Researcher: The target is a cold shock domain-containing protein from an Actinomycetes bacterium, with this sequence: MKGVMLWFDEAKDYGFILTEDEERLYVNRDGFVDGAPVGRCARLPVRLMVAERDGRRMATEVSLVSEEPHGRARRRSTAIRASWR

The starting design is a 77-residue minibinder: SLAAEYERVAERFRREGIEDEILLAQELSGVFERYLRRVGEENPGRLYDAEDYAYRLMPAVIDEFEREVAARRAANQ

Folding the sequences together gives this model.
Amino acid sequence: MKGVMLWFDEAKDYGFILTEDEERLYVNRDGFVDGAPVGRCARLPVRLMVAERDGRRMATEVSLVSEEPHGRARRRSTAIRASWR
Amino acid sequence: SLAAEYERVAERFRREGIEDEILLAQELSGVFERYLRRVGEENPGRLYDAEDYAYRLMPAVIDEFEREVAARRAANQ
């Protein structure tokens, strides 16, 4: 599932994601695969899974999509230095 | 104003006796999203600064709410 970060507060250790279905989902630091974003993260694209705990829907397995349009299955060799230029 | 909209939600939670910080944060996230969407439509040149303001203000509102809930619970003992 796709979405964007709304905000994440490092001191509170949680934030919210807006999904492609326009649902606002809670996410805590443990929900991120590679750690929560540092600093401003609004509108950063993410991929996520939805879980339900104690009647609350929340985001899990959240990963930030790179700024490149092809962030899915990220390809390091397609950076400017090797395969694309 | 964004601050007034945030505070209006927090005040409703106080009045209704809702103490769930995560529900408050969820409602404030709706205010946040709608505010930035409007700024992007009406004055996109201000979007970056508006986003920074909205992002910094929200945790402060939640922090104050949490402290008020804690104080209320202590007083009820």
């Amino acid at each position: 599932m796709k979405g964007v970060m709304l905000w994440f507060d490092e001191a509170k250790d949680y934030g919210f994601i807006l999904t492609e279905d326009e649902e606002r989902l809670y996410v805590n630091r443990d929900g991120f695969v590679d750690g929560a974003p540092v600093g401003r993260c609004a509108r950063l694209p993410v991929r996520l899974m939805v879980a339900e705990r104690d009647g609350r829907r929340m985001a899990t397995e959240v990963s930030l999509v790179s700024e490149e349009p092809h962030g899915r299955a990220r390809r390091r060799s397609t950076a400017i230095r090797a395969s694309w230029r | 104003s964004l601050a007034a909209e945030y505070e209006r939600v927090a005040e409703r939670f106080r009045r209704e006796g809702i103490e769930d910080e995560i529900l408050l944060a969820q409602e404030l996230s709706g205010v946040f999203e709608r505010y930035l969407r409007r700024v992007g439509e009406e004055n996109p040149g201000r979007l970056y600064d508006a986003e920074d303001y909205a992002y910094r203000l929200m945790p402060a509102v939640i922090d104050e709410f949490e402290r008020e809930v804690a104080a209320r619970r202590a007083a009820n003992q």

Where do they meet?

Modeller: On the target's strands, around the aromatic W7, Y14 and F16, with L6 and L18 nearby and the charged D9, K12, R24, R40, R43 and R56 around them. The binder presents helices 2 and 3. All structures and outcomes here are computed predictions, unverified by measurement.

Researcher: How does the binder mutant with L23S and E51N fare against the starting design?

Modeller: About equally, in the prediction. Position 23, in helix 2, only grazes target R56 either way. E51, in helix 3, forms salt bridges with target R40 and R43, which neutral asparagine gives up. They seem dispensable, and the start remains the working design.

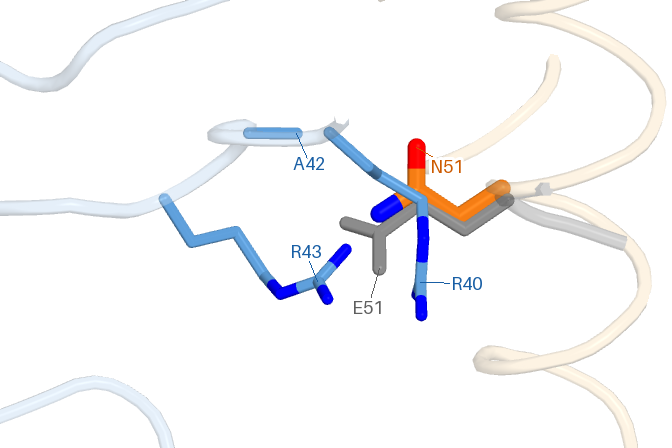
Binder E51N beside target R40, A42 and R43, with the old side chain gray, the new one orange and target residues blue. Throughout, dashed lines are the polar contacts of just the one model drawn; the discussion ignores those that don't recur across predictions.

Researcher: If we make Q26D and F32R, do we lose affinity?

Modeller: Yes, predicted affinity falls sharply, and no reliable complex emerges. In helix 2, Q26 rests on target F16 and hydrogen-bonds with R24, while F32 covers target L6. Both replacements put charge against nonpolar surface, a plausible cost, but their effects can't be separated.

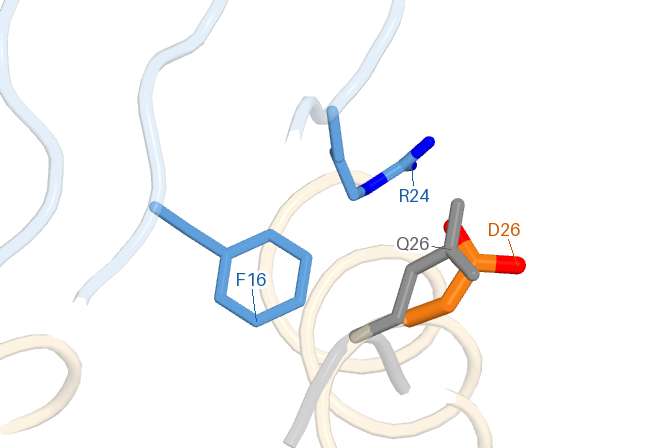
Binder Q26D with target F16 and R24.

Researcher: What is the binding consequence of E21Q with E51T?

Modeller: None, as modelled. E21, in helix 2, hydrogen-bonds to target Y14, whereas glutamine only brushes it. Threonine at 51 lies against target R40 without the salt bridges. Neither acid looks essential, and the working design stays.

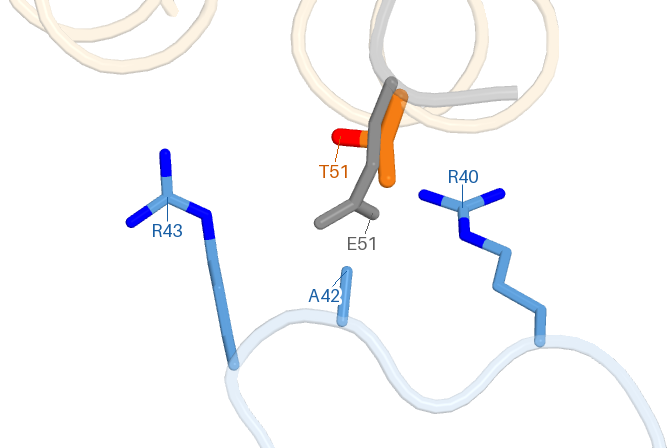
Binder E51T with target R40, A42 and R43.

Researcher: After Y48Q and D52Q, does binding go down?

Modeller: No, it is predicted to stay level. Both helix 3 residues engage target R40, Y48 through a backbone hydrogen bond and D52 through a salt bridge. Q48 has no lasting contact and Q52 simply leans on R40, so this edge seems forgiving. Neither is kept.

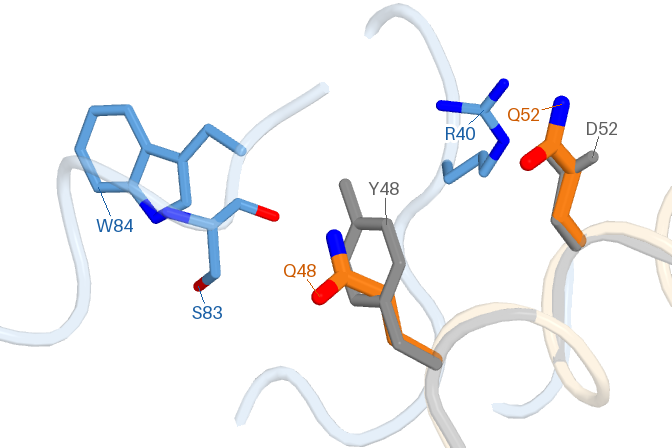
Binder D52Q and Y48Q with target R40, S83 and W84, the old binder overlaid on the new pose.

Researcher: How does A25G with M58N compare with the working design?

Modeller: It fares far worse, with no dependable binding pose predicted. A25, in helix 2, nestles among target W7, Y14 and F16, and M58, in helix 3, lies against W7. Glycine removes a methyl and can loosen a helix, while asparagine is short and polar. Either could spoil this hydrophobic cluster.

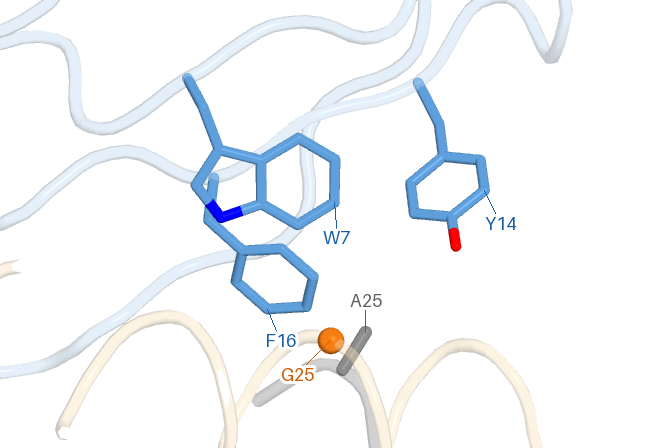
Binder A25G with target W7, Y14 and F16.

Researcher: Do D52Y and I62D cost us affinity?

Modeller: Yes, a large loss is predicted, and the binder's placement becomes uncertain. I62, in helix 3, contacts target W7 and K12. Since D52's salt bridge to R40 looks expendable, I suspect the charge introduced beside W7, though tyrosine's bulk at 52 could also matter.

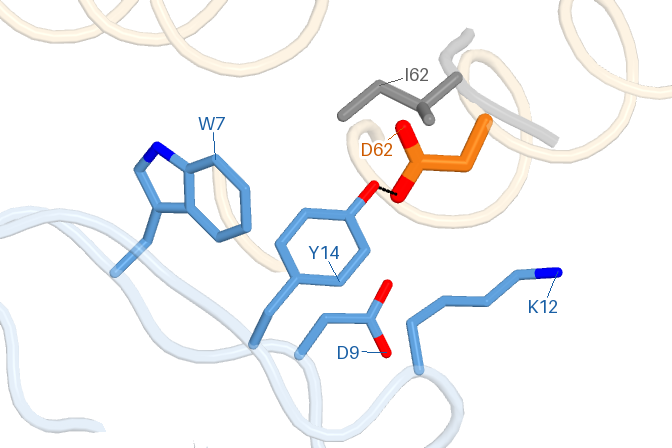
Binder I62D with target W7, D9, K12 and Y14.

Researcher: A verdict on the effect of A25V with E51L?

Modeller: Decline, and a steep one in the model, which finds no convincing complex. Valine's branched side chain may crowd the target aromatics around A25. Leucine can't pair with target R40 and R43, but neither can the tolerated asparagine and threonine, which points toward position 25.

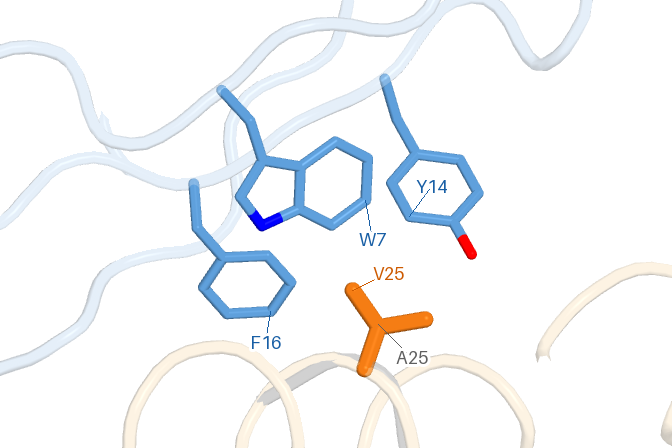
Binder A25V with target W7, Y14 and F16, the mutant overlaid on the earlier pose.

Researcher: Does binding drop after Q26I and D63V?

Modeller: Yes, predicted binding drops heavily, leaving no trustworthy pose. Isoleucine lacks the amide Q26 offers to target R24's backbone, and valine removes the salt bridge from D63, in helix 3, to target K12. Both are also beta-branched, which helices tend to disfavor. Either could be responsible.

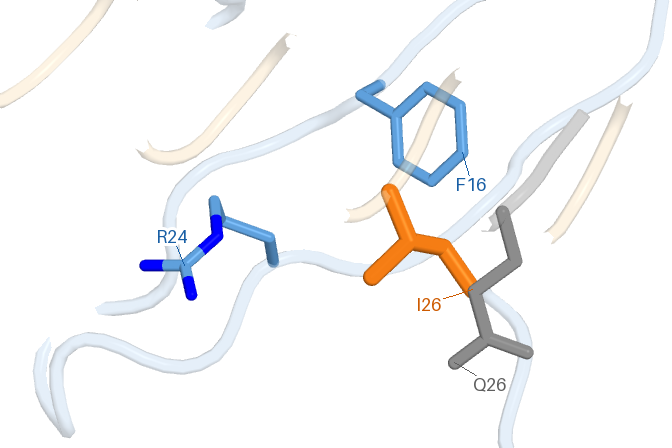
Binder Q26I with target F16 and R24.

Researcher: How does A25V fare when paired with E51K?

Modeller: Far worse than the working design, again without a credible predicted complex. Lysine brings positive charge toward target R40 and R43, so repulsion is possible. Still, both A25V mutants fare badly, as does the one with glycine, suggesting the aromatic pocket is sized for alanine.

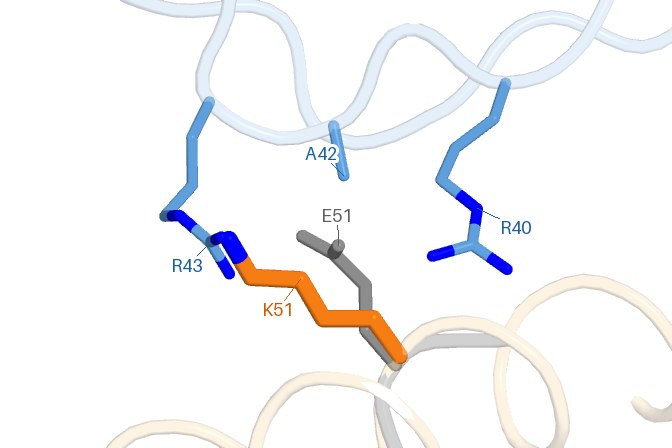
Binder E51K with target R40, A42 and R43, the mutant overlaid on the earlier pose.

Researcher: If we make Y55W and M58N, is affinity lost?

Modeller: Yes, the computed loss is large, and no pose is well supported. Y55, in helix 3, rests on target W7 and hydrogen-bonds to the backbone of F8 and G39. Tryptophan may be too bulky there, but M58N, which shortens another partner of W7, recurs from a poor mutant and could suffice.

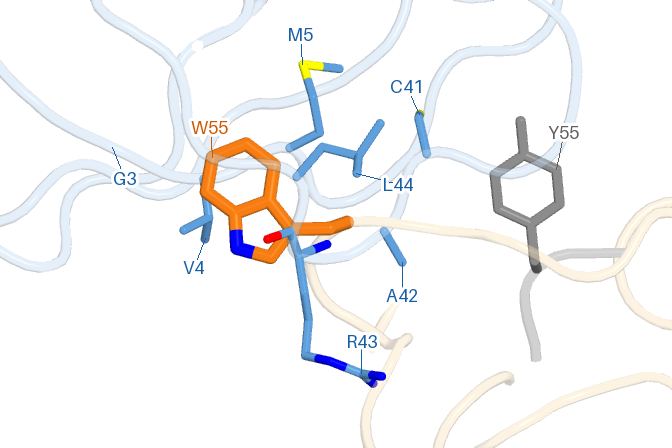
Binder Y55W with target G3, V4, M5 and C41 through L44, the mutant overlaid on the earlier pose.

Researcher: What do D52H and Y55F do to binding?

Modeller: Improvement, predicted to be large. Histidine drops the salt bridge and only skims target R40. Phenylalanine gives up tyrosine's hydrogen bonds and settles against target W7, F8 and D9. Perhaps the ring seats better without its hydroxyl, but neither replacement is isolated. Both enter the working design.

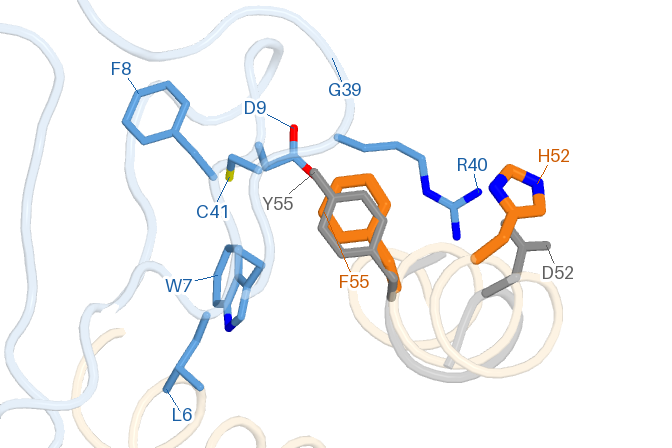
Binder Y55F and D52H with target L6 through D9 and G39 through C41.

Researcher: After E27D and F32Y, does binding weaken?

Modeller: No, it holds level in the prediction. In helix 2, the shorter D27 loses a faint contact with target R24. Y32 keeps phenylalanine's contacts with target L6 and W7 and adds a hydrogen bond to L6's backbone. Either ring seems to serve, and the working design is unchanged.

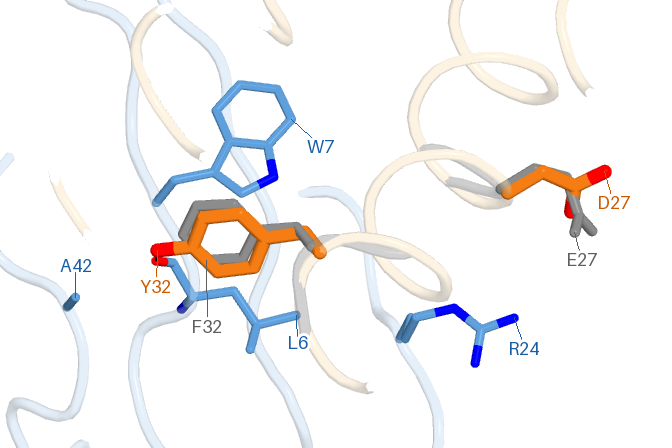
Binder F32Y and E27D with target L6, W7, R24 and A42.

Researcher: How does the mutant with E21Y and L36M fare?

Modeller: Worse, by prediction. Y21 lies against target Y14 without E21's hydrogen bond, and M36, in helix 2, meets target W84 as leucine does. Binder I22 loses Y14, while F32 leaves L6 and W7 for W84. That shift away from the central patch may explain the decline.

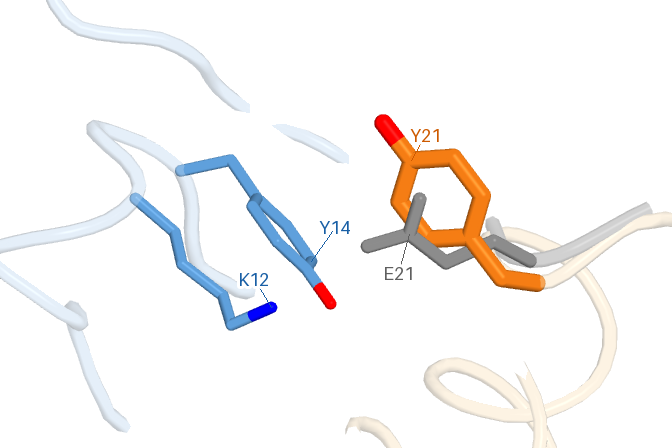
Binder E21Y with target K12 and Y14.

Researcher: Do we lose affinity with L47S and M58W?

Modeller: Yes, predicted affinity collapses, and the binder finds no reliable position. L47, in helix 3, hardly reaches target R43, though it might support the binder's fold. Tryptophan at 58 may overfill methionine's space beside target W7. Mutants with either a smaller polar or a larger residue there fare badly.

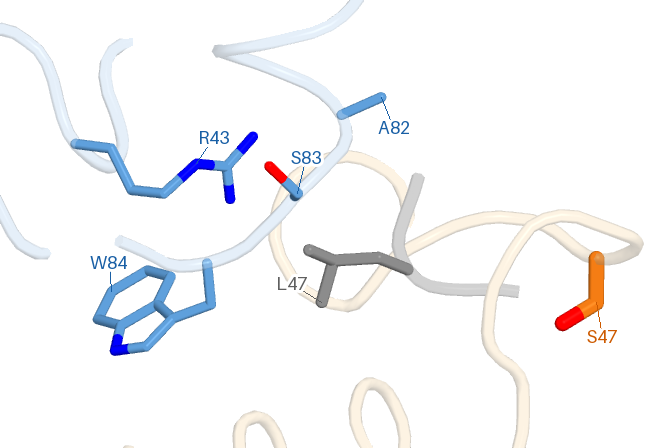
Binder L47S with target R43, A82, S83 and W84, the mutant overlaid on the earlier pose.

Researcher: Give me a verdict on P44F with L47V.

Modeller: Decline, as computed. Position 44, in helix 3, has no stable target contact either way, and 47 still just grazes target R43. Binder F55 loses its contact with target D9, but the contacts don't really explain this result.

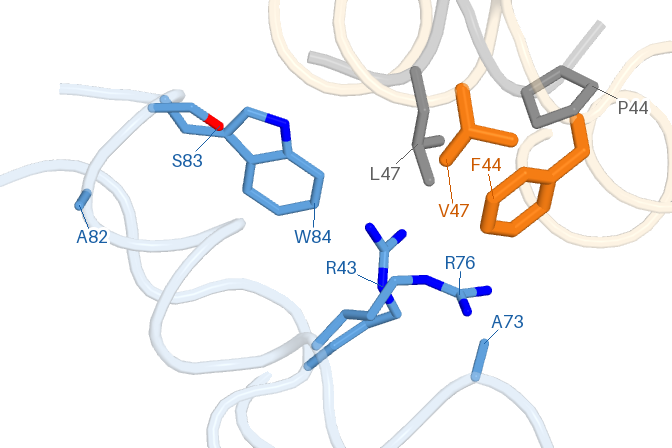
Binder L47V and P44F with target R43, A73, R76, A82, S83 and W84.

Researcher: Does binding go down after Q26D and D63P?

Modeller: Yes, it is predicted to fall. D26 stays on target F16 and trades its hydrogen bond to R24's backbone for a salt bridge with R24. Proline loses the bridge to target K12, which binder E21 takes up, and F55 slips off target D9. Proline may distort helix 3, but aspartate isn't cleared.

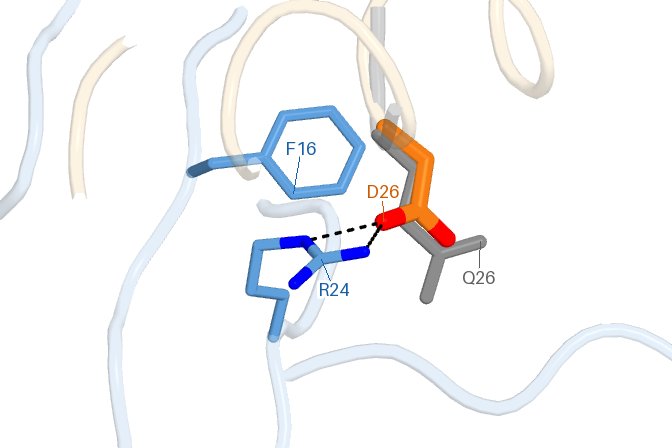
Binder Q26D with target F16 and R24.

Researcher: How does D20N with L36F compare?

Modeller: It fares far worse, with no secure pose predicted. D20, in the loop before helix 2, forms a salt bridge with target R56 that asparagine cannot make. Phenylalanine adds bulk where L36 meets target W84. Either the lost charge or crowding could be the cause.

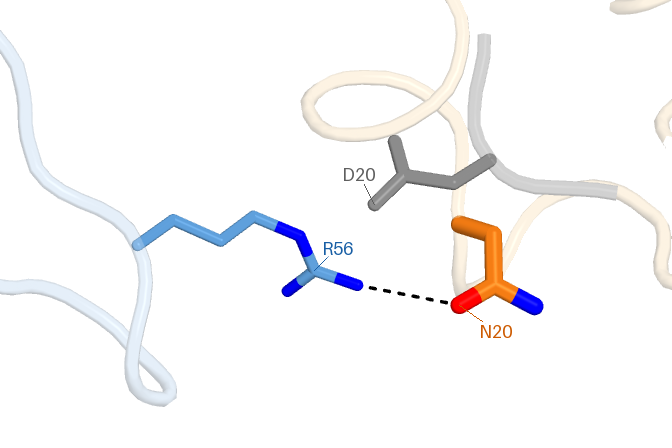
Binder D20N with target R56.

Researcher: If we make P59M and E66R, does affinity suffer?

Modeller: No, predicted affinity rises, and both join the working design. In helix 3, P59 now only brushes target D9 and K12, whereas methionine lies against both and reaches W7. R66 gives up E66's salt bridge to K12, and binder F55 loses target F8. Methionine's packing and helix preference are likely reasons, though it isn't tested alone.

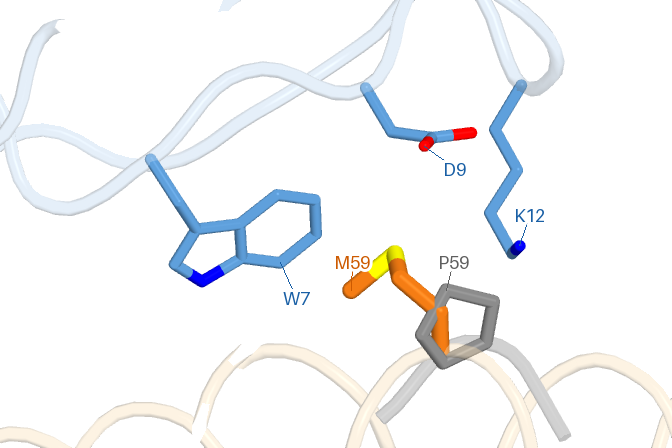
Binder P59M with target W7, D9 and K12.

Researcher: What follows from E33D and F55N?

Modeller: Nothing, essentially, in predicted binding. In helix 2, D33 keeps target L6 but loses L18. N55 lets go of target D9 and scarcely meets W7, and binder E51 loses its bridge to R43. The contacts don't explain this tolerance, though M59 may now cover W7 sufficiently. Neither replacement is kept.

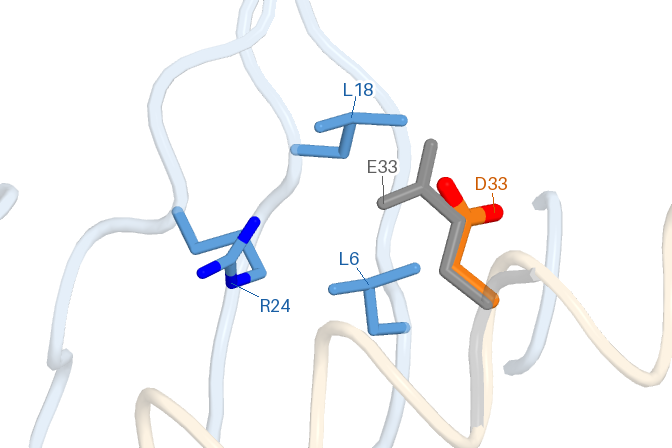
Binder E33D with target L6, L18 and R24.

Researcher: Which design is best overall?

Modeller: The one carrying D52H, Y55F, P59M and E66R, predicted to bind far better than the start, with a confidently modelled interface: SLAAEYERVAERFRREGIEDEILLAQELSGVFERYLRRVGEENPGRLYDAEHYAFRLMMAVIDEFRREVAARRAANQ

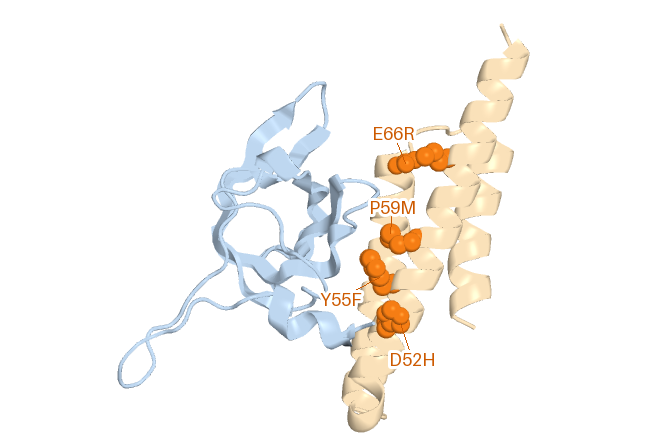
The final complex, with the target pale blue, the binder pale orange and side chains that differ from the start as orange spheres.

Researcher: What does this target want from a binder?

Modeller: The predictions favor close, mostly nonpolar cover of target W7, Y14 and F16. On the binder, that means a small alanine at 25, flexible methionines at 58 and 59, hydrophobic residues at 22 and 62, and an aromatic ring at 32, with S29 hydrogen-bonding to W7. Phenylalanine suits 55, though asparagine is tolerated in the final background.

Around that core, they favor keeping Q26 by target R24, D20 by R56 and D63 by K12. The salt bridges from binder positions 51, 52 and 66 appear optional.

They disfavor resizing 25 or 58, placing charge at 32 or 62, and putting proline at 63. Because every mutant pairs replacements, these preferences for individual positions remain inferences.